# A nanobody against the sulfurtransferase subunit TusC

A lysine projecting from a helix marked the site studied on TusC, a subunit of a sulfurtransferase complex. It offered a binder both a charged tip for hydrogen bonds and a hydrocarbon stem for packing.

Target sequence: MSIAVIQTQNAKHNVAWHGQDMLLALASMDLNPQLILTGGGIELWLNNHDEIRNNRSLQKRYAMLELFDCPAPWINQRELDAVGYDADDFIAEVEILDDDAWQQRLADLTKVLTY

Starting nanobody (VHH) sequence: EVQLVESGGGLVQAGGSLRLFCAASGFTSSIDPRAWLRQAPGKRREWVADITIRGRTWYADSVKDRFTISRDNAKNTVSLQMNSLKPEDTAIYFCARLELDDDYSDDDRASYFGYWGQGTQVTVSS

Predicted structure:
Amino acid sequence: MSIAVIQTQNAKHNVAWHGQDMLLALASMDLNPQLILTGGGIELWLNNHDEIRNNRSLQKRYAMLELFDCPAPWINQRELDAVGYDADDFIAEVEILDDDAWQQRLADLTKVLTY
Amino acid sequence: EVQLVESGGGLVQAGGSLRLFCAASGFTSSIDPRAWLRQAPGKRREWVADITIRGRTWYADSVKDRFTISRDNAKNTVSLQMNSLKPEDTAIYFCARLELDDDYSDDDRASYFGYWGQGTQVTVSS
Repeated sequence: MSIAVIQTQNAKHNVAWHGQDMLLALASMDLNPQLILTGGGIELWLNNHDEIRNNRSLQKRYAMLELFDCPAPWINQRELDAVGYDADDFIAEVEILDDDAWQQRLADLTKVLTY
Repeated sequence: EVQLVESGGGLVQAGGSLRLFCAASGFTSSIDPRAWLRQAPGKRREWVADITIRGRTWYADSVKDRFTISRDNAKNTVSLQMNSLKPEDTAIYFCARLELDDDYSDDDRASYFGYWGQGTQVTVSS
């Protein structure tokens, strides 16, 4: 049973914070959710792209995922190449998937929540 | 209502060992990540070790290979085995749990663990 949260927007959008709240709630319930970063959501993992709301750091809150044994987020290789980032640009580990792995991993998910 | 209760502290000679224990006081239904923090006189509270729900462990460089954190999820307990103790390990040791509301101005690993017990004193004499 695998659940994923797809983040499509950067931290300036309310939905990114709603998606983070859902992800952390699922993690705290030991559901081991998979974070997936697409579009603007890739910026959530970039160095120097943190956002602060109500005295909370979005990126510091994501660091809690390792404490819950959550896997590294997925990013599609082709999308990553298009924006020109690499692993050194990120705040923490990512799993970069080529198109074949991407499609296979998505097909294996049982529930997907998109933000 | 639910409290973390540390035990096992005491006075020990340098080179000795102690085992600290942490139990939840009262009833709790959740298994969560746990940590040991410590605070020496005149110093900031520092992170010592933590353990994930599934037992993956992390250690501060100053205690690595000397201290071992472990958990028993059936008993909802966490322990810290401290070997080869040094005078600089003297501190109050706190069992702590994750708090989701971080203070972004404090970016060390201890800041993730915003809920802790009363602590237990460990004193290492030379």

All structures and effects on binding described here came from computational prediction, not laboratory measurement. Residues are numbered sequentially along each chain, without an antibody numbering scheme.

At the start, the binder's CDR3 loop surrounded that lysine, target Lys60. All three CDRs met a neighboring hydrophobic patch of target Met64, Leu67 and Phe68, bordered by the acidic Asp30, Glu66 and Asp69. Each round applied several swaps to the incumbent, the best binder so far.

## CDR3 and the target loop around Asn55

Round 1 changed arginine 56 to histidine, tyrosine 104 to histidine and arginine 109 to glutamate. The predicted effect was negative. Binder Tyr104 had rested against target Ile52, Asn55 and Ser57, and Arg109 had formed a salt bridge with target Glu66, while the binder's Arg56, in CDR2, only grazed target Asp69. The variant could not be placed reliably, but putting an acid opposite Glu66 plausibly turned attraction into repulsion.

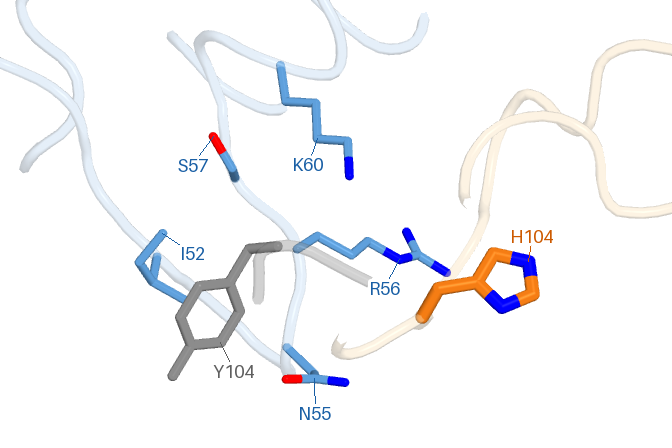
Tyrosine 104 to histidine is overlaid on the earlier pose near target Ile52, Asn55 and Ser57, with the old side chain gray, the new one orange and the target's residues blue. Dashes in these pictures mark polar contacts in a single prediction; the text counts only contacts that most of the models share.

Round 2 swapped aspartate 50 to lysine, leucine 100 to aspartate and tyrosine 104 to phenylalanine, and predicted binding was reduced. Binder Asp50 had hardly reached target Leu67, whereas Leu100 had packed against target Met64. No dependable pose emerged. A carboxylate is costly to strip of water beside a methionine, making it a likelier cause than the loss of the tyrosine hydroxyl.

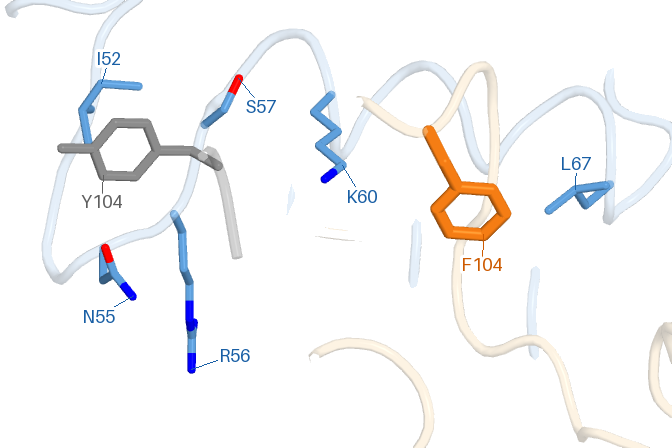
Tyrosine 104 to phenylalanine is overlaid on the earlier pose beside target Ile52, Asn55 and Ser57.

## The charged borders

In round 3, arginine 54 to lysine, aspartate 101 to serine and aspartate 103 to histidine were together disfavored by the calculation. Binder Arg54 had paired with target Asp30, binder Asp101 with target Arg56, and the backbone of Asp103 had hydrogen-bonded to target Lys60. The new contacts were uncertain. Serine cannot form a salt bridge, and lysine keeps the charge without arginine's broad hydrogen-bonding group, so either pairing may have suffered.

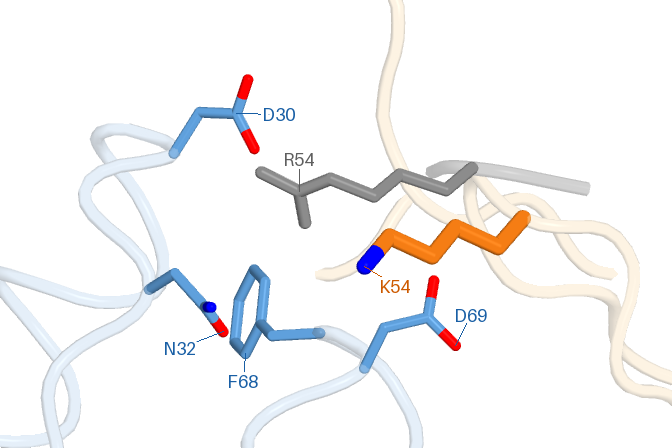
Arginine 54 to lysine is shown with target Asp30, Asn32, Phe68 and Asp69.

## The helix face at Met64 and Leu67

Round 4 combined threonine 52 to asparagine, leucine 100 to tryptophan and tyrosine 104 to tryptophan. This variant was expected to be a weaker binder. Thr52, in CDR2, had both touched target Leu67 and hydrogen-bonded to target Asp69, a dual role suited to its methyl and hydroxyl groups. Asparagine lacks the methyl, and the tryptophans may have crowded CDR3, although no trustworthy structure was available to confirm this.

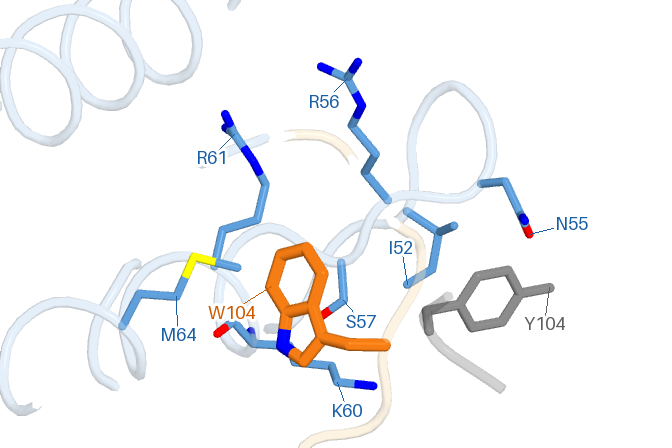
Tyrosine 104 to tryptophan is superimposed on the earlier pose near target Ile52, Asn55, Ser57 and Lys60.

Leucine 98 to arginine and aspartate 106 to asparagine, in round 5, were expected to reduce affinity. Binder Leu98 had lain against target Met64 and Phe68, while Asp106 had bonded to target Lys60 through its backbone. The variant found no convincing placement. Since asparagine could in principle keep a backbone bond, suspicion fell mainly on the charge introduced into the hydrophobic patch.

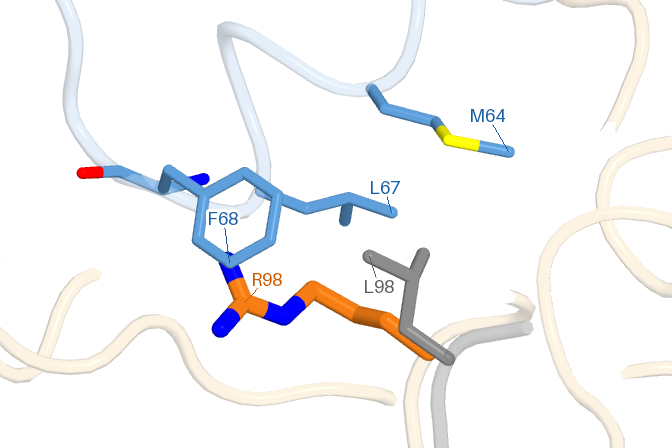
Leucine 98 to arginine is laid onto the earlier pose against target Met64, Leu67 and Phe68.

Round 6 changed leucine 100 to phenylalanine, tyrosine 104 to phenylalanine and tyrosine 112 to proline. Predicted binding was reduced, and the starting design remained the incumbent. Binder Tyr112 had covered target Lys60, Ala63 and Leu67. With the new geometry unresolved, one reading was that proline gave up this coverage and constrained the loop; a rigid ring at position 100 may also have fitted target Met64 poorly.

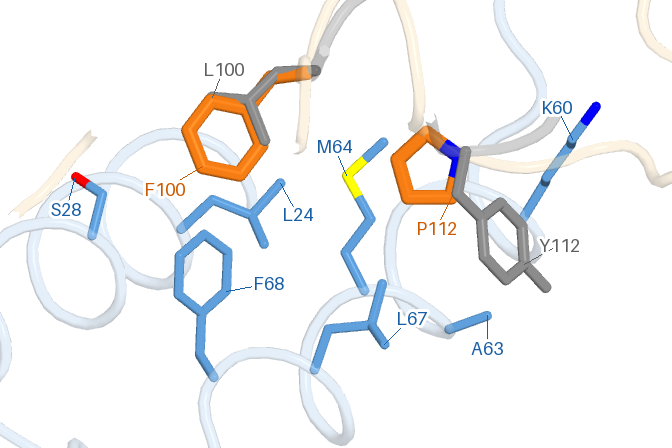
Leucine 100 to phenylalanine and tyrosine 112 to proline are overlaid on the earlier pose with target Lys60, Ala63, Met64 and Leu67.

Round 7 paired aspartate 102 to proline with tyrosine 112 to leucine. The predicted effect was positive, and both swaps were carried forward. Binder Asp102 had only skimmed the target, but Pro102 packed against target Lys60 and Met64. Leu112 met those same residues, giving up the tyrosine's contacts with Ala63 and Leu67. Elsewhere, binder Arg54 gained a salt bridge to target Asp69 and Asp103 a hydrogen bond to target Asn55, while Leu98 lost touch with Met64. Replacing a little-used charge with a compact nonpolar ring probably suited the helix, though neither swap was tested alone.

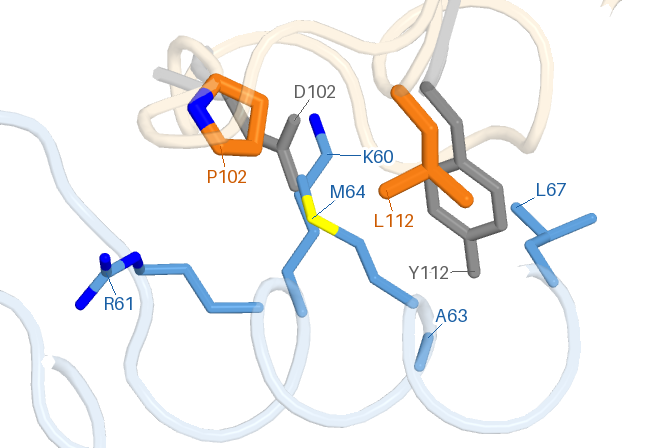
Aspartate 102 to proline and tyrosine 112 to leucine are shown with target Lys60, Ala63, Met64 and Leu67.

## Polar contacts flanking the helix

Round 8 brought aspartate 103 to tryptophan and arginine 109 to aspartate, a pair strongly disfavored by the calculation against the new incumbent. The swaps removed the binder side chains that had bonded to target Asn55 and Glu66, and no credible pose remained. As in round 1, an acid facing Glu66 was a plausible liability, here confounded with the bulk of tryptophan.

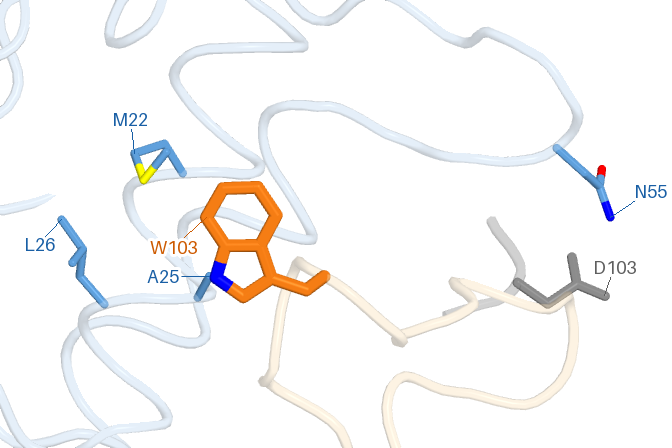
Aspartate 103 to tryptophan is superimposed on the earlier pose near target Met22, Ala25, Leu26 and Asn55.

With arginine 54 to tyrosine and tyrosine 104 to glutamine, round 9 was expected to give a much weaker binder. Binder Arg54 had bridged target Asp30 and Asp69, and Tyr104 had lain along the target loop, bonded backbone to backbone with Asn55. The variant's orientation was unclear, but a neutral tyrosine presumably could not replace a positive charge between the aspartates.

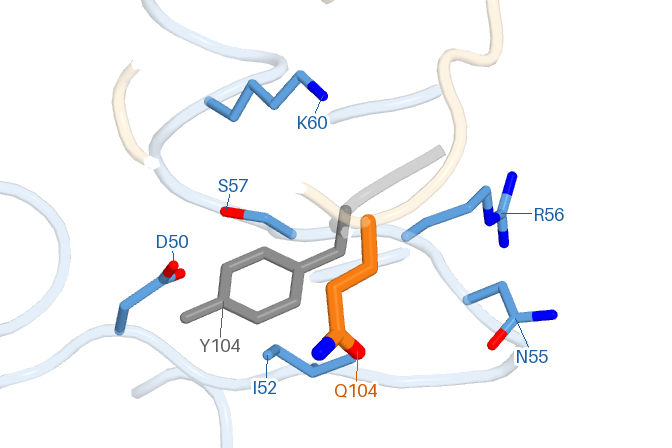
Tyrosine 104 to glutamine appears beside target Ile52, Asn55, Arg56 and Ser57.

## From the Asn55 loop to the helix

Round 10 swapped aspartate 101 to asparagine and tyrosine 104 to proline. Predicted binding was essentially unchanged, so the incumbent stayed. Binder Asn101 lost the salt bridge to target Arg56 but still leaned on that residue and hydrogen-bonded to target Arg61. Pro104 kept contact with target Ile52, Asn55 and Ser57, while binder Asp103 lost its bond to Asn55. Unless opposing effects cancelled, neither the charge at 101 nor the aromatic ring at 104 was contributing much.

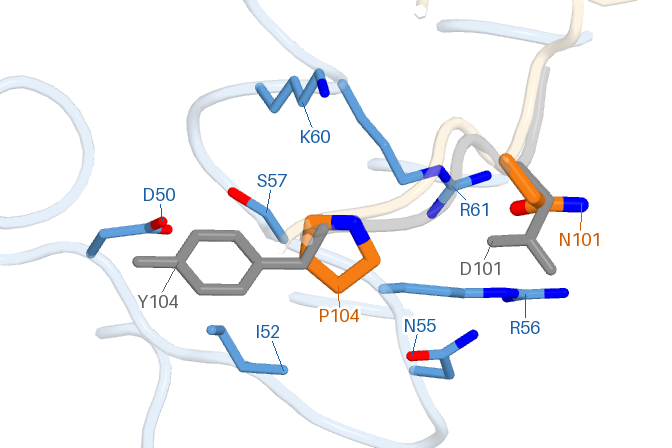
Tyrosine 104 to proline and aspartate 101 to asparagine are shown with target Ile52, Asn55, Arg56, Ser57 and Arg61.

Round 11 combined tryptophan 58 to asparagine, tyrosine 104 to leucine and leucine 112 to phenylalanine. Predicted binding was greatly improved, and this variant became the incumbent. Binder Phe112 spanned target Lys60, Ala63, Met64 and Leu67, uniting the surfaces that tyrosine and leucine had each covered in part. Leu104 lay against target Asn55, Arg56 and Ser57.

In CDR2, Trp58 had pressed on target Glu66 and Leu67, whereas Asn58 only brushed Glu66. Binder Ile53 gained packing against target Asp30 and a backbone hydrogen bond with Leu67, although the links from binder Arg54 to the Asp69 charge and from binder Asp103 to Asn55 disappeared. Fuller coverage of the helix and a closer seating of CDR2 may both have helped, but their shares could not be separated.

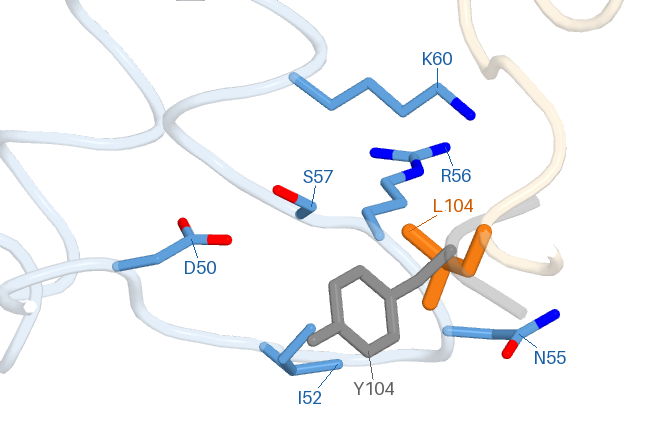
Tyrosine 104 to leucine appears with target Ile52, Asn55, Arg56 and Ser57.

## Around Lys60

Proline 102 to tryptophan and arginine 109 to isoleucine made up round 12, and the predicted effect was strongly negative. Binder Pro102 had nestled against target Lys60, Arg61 and Met64, where tryptophan may have been too large. Isoleucine could not sustain the salt bridge to target Glu66. Both explanations remained tentative because the complex could not be modelled with confidence.

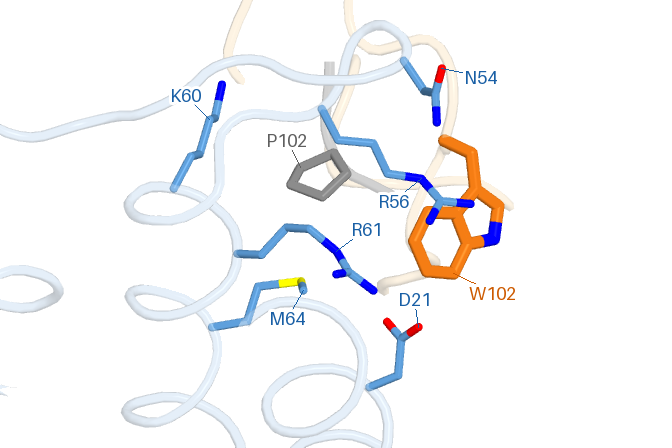
Proline 102 to tryptophan is laid onto the earlier pose near target Arg56, Lys60, Arg61 and Met64.

Round 13 changed glutamate 99 to isoleucine, aspartate 103 to threonine and phenylalanine 112 to threonine, which was expected to reduce affinity sharply. Binder position 99 stayed at the fringe of target Met64. Thr103 lost the backbone bond to target Lys60, and Thr112 made no lasting contact, probably being too short to reach across the helix. Further away, binder Arg54 lost its salt bridge to target Asp30 and Leu100 its backbone bond to target Arg61, suggesting a wider loosening.

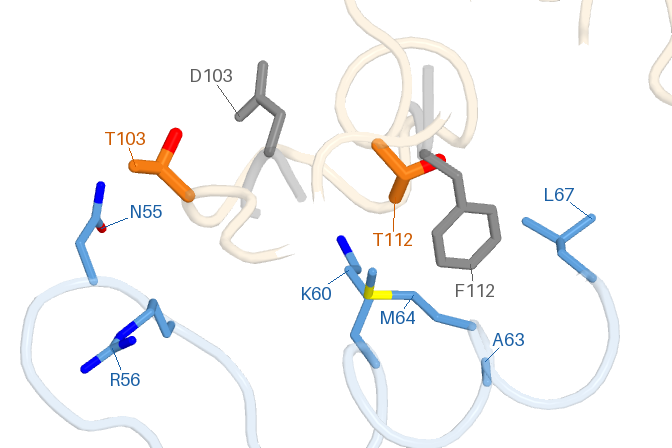
Phenylalanine 112 to threonine and aspartate 103 to threonine are shown with target Asn55, Lys60, Ala63, Met64 and Leu67.

## The acidic rim at Asp30 and Glu66

Round 14 introduced isoleucine 53 to arginine, aspartate 101 to asparagine and arginine 109 to isoleucine. The calculation strongly disfavored the set. Binder Arg53 added a salt bridge to target Asp30 and hydrogen bonds to the backbone of target Ala27 and Ser28. However, Asn101 gave up salt bridges to target Arg56 and Arg61, Ile109 left target Glu66, and binder Pro102, Asp103 and Ser111 all released Lys60. The gains in CDR2 apparently did not repay the losses in CDR3. Asn101 had been tolerated in round 10, albeit in a different background, which pointed toward the other swaps.

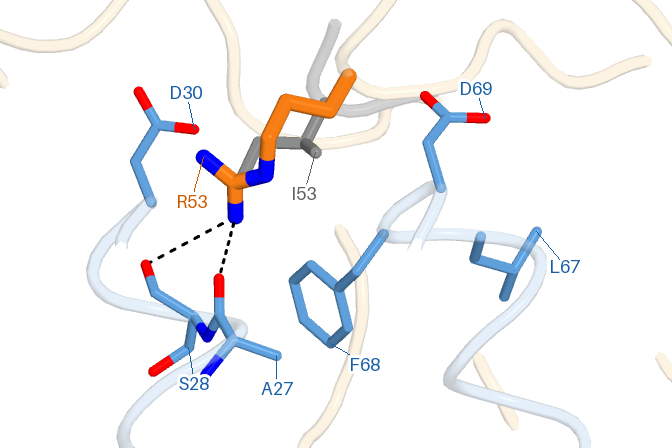
Isoleucine 53 to arginine appears among target Ala27, Ser28, Asp30 and Phe68.

After arginine 54 to serine and arginine 109 to leucine in round 15, predicted binding was greatly reduced. These binder arginines had paired with target Asp30 and Glu66, respectively, and Arg54 had also lain against target Asn32 and Asp69. No reliable arrangement was found, consistent with shorter, neutral side chains leaving the acidic rim poorly matched.

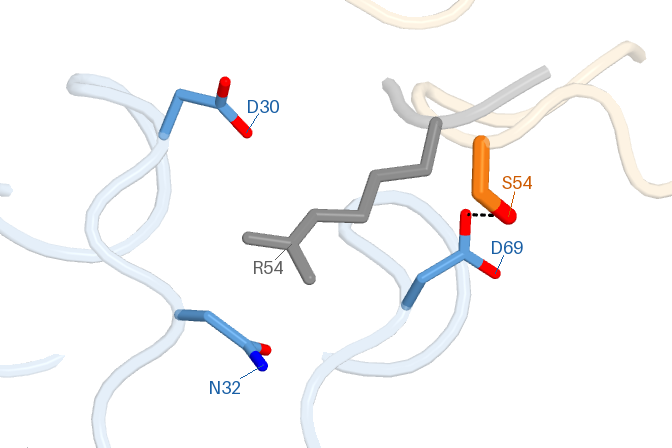
Arginine 54 to serine is shown beside target Asp30, Asn32 and Asp69.

Round 16 swapped isoleucine 31 to glutamine, leucine 100 to isoleucine and arginine 109 to isoleucine. The result was expected to be a far weaker binder. In CDR1, Gln31 lost the contact that isoleucine had made with target Asp30, and in CDR3, Ile109 again found no stable partner. Binder Leu100 had packed against target Met64 and Phe68 and bonded through its backbone to Arg61, whereas Ile100 only grazed Arg61 and Met64. Branching closer to the backbone may have spoiled the fit despite similar hydrophobicity.

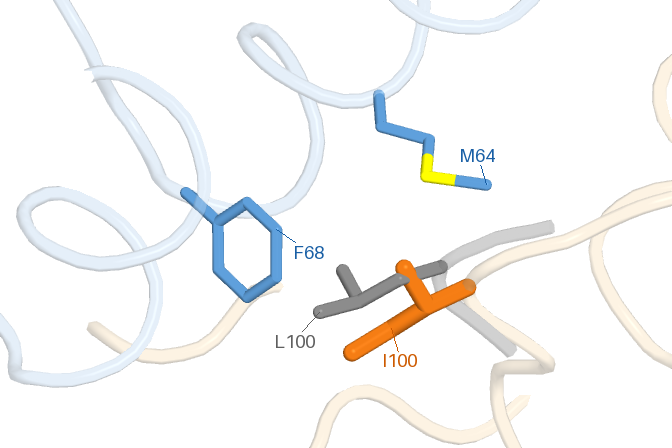
Leucine 100 to isoleucine is shown against target Met64 and Phe68.

## The whole interface

The best design overall came from round 11 and was predicted to bind far more strongly than the start. It carried tryptophan 58 to asparagine, aspartate 102 to proline, tyrosine 104 to leucine and tyrosine 112 to phenylalanine.

Final sequence: EVQLVESGGGLVQAGGSLRLFCAASGFTSSIDPRAWLRQAPGKRREWVADITIRGRTNYADSVKDRFTISRDNAKNTVSLQMNSLKPEDTAIYFCARLELDPDLSDDDRASFFGYWGQGTQVTVSS

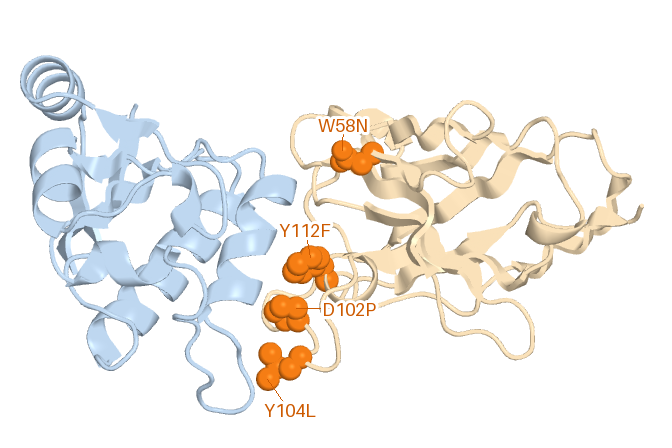
The whole final complex is shown with the target pale blue, the binder pale orange and the side chains that differ from the start as orange spheres.

The predictions favored a binder that covered the target helix with well-fitted nonpolar side chains: phenylalanine at 112, proline at 102 and leucines at 98 and 100, supported by Pro33, Ile53 and Phe113. Target Lys60 was held by the backbone of binder residues 103 and 106 and by Ser111. Around this core, the favored design set Arg54 against target Asp30, Arg109 against target Glu66, its own Arg56 against target Glu66 and Asp69, and Asp101 against target Arg56 and Arg61. Binder positions 58 and 104 needed no aromatic ring.

The calculation disfavored variants with a charge at binder position 98 or 100, aromatic bulk at 100 or 102, or proline or threonine at 112, as well as every variant that replaced Arg54, Leu100 or Arg109. Because swaps always came in groups, these recurring patterns were firmer guides than any single substitution.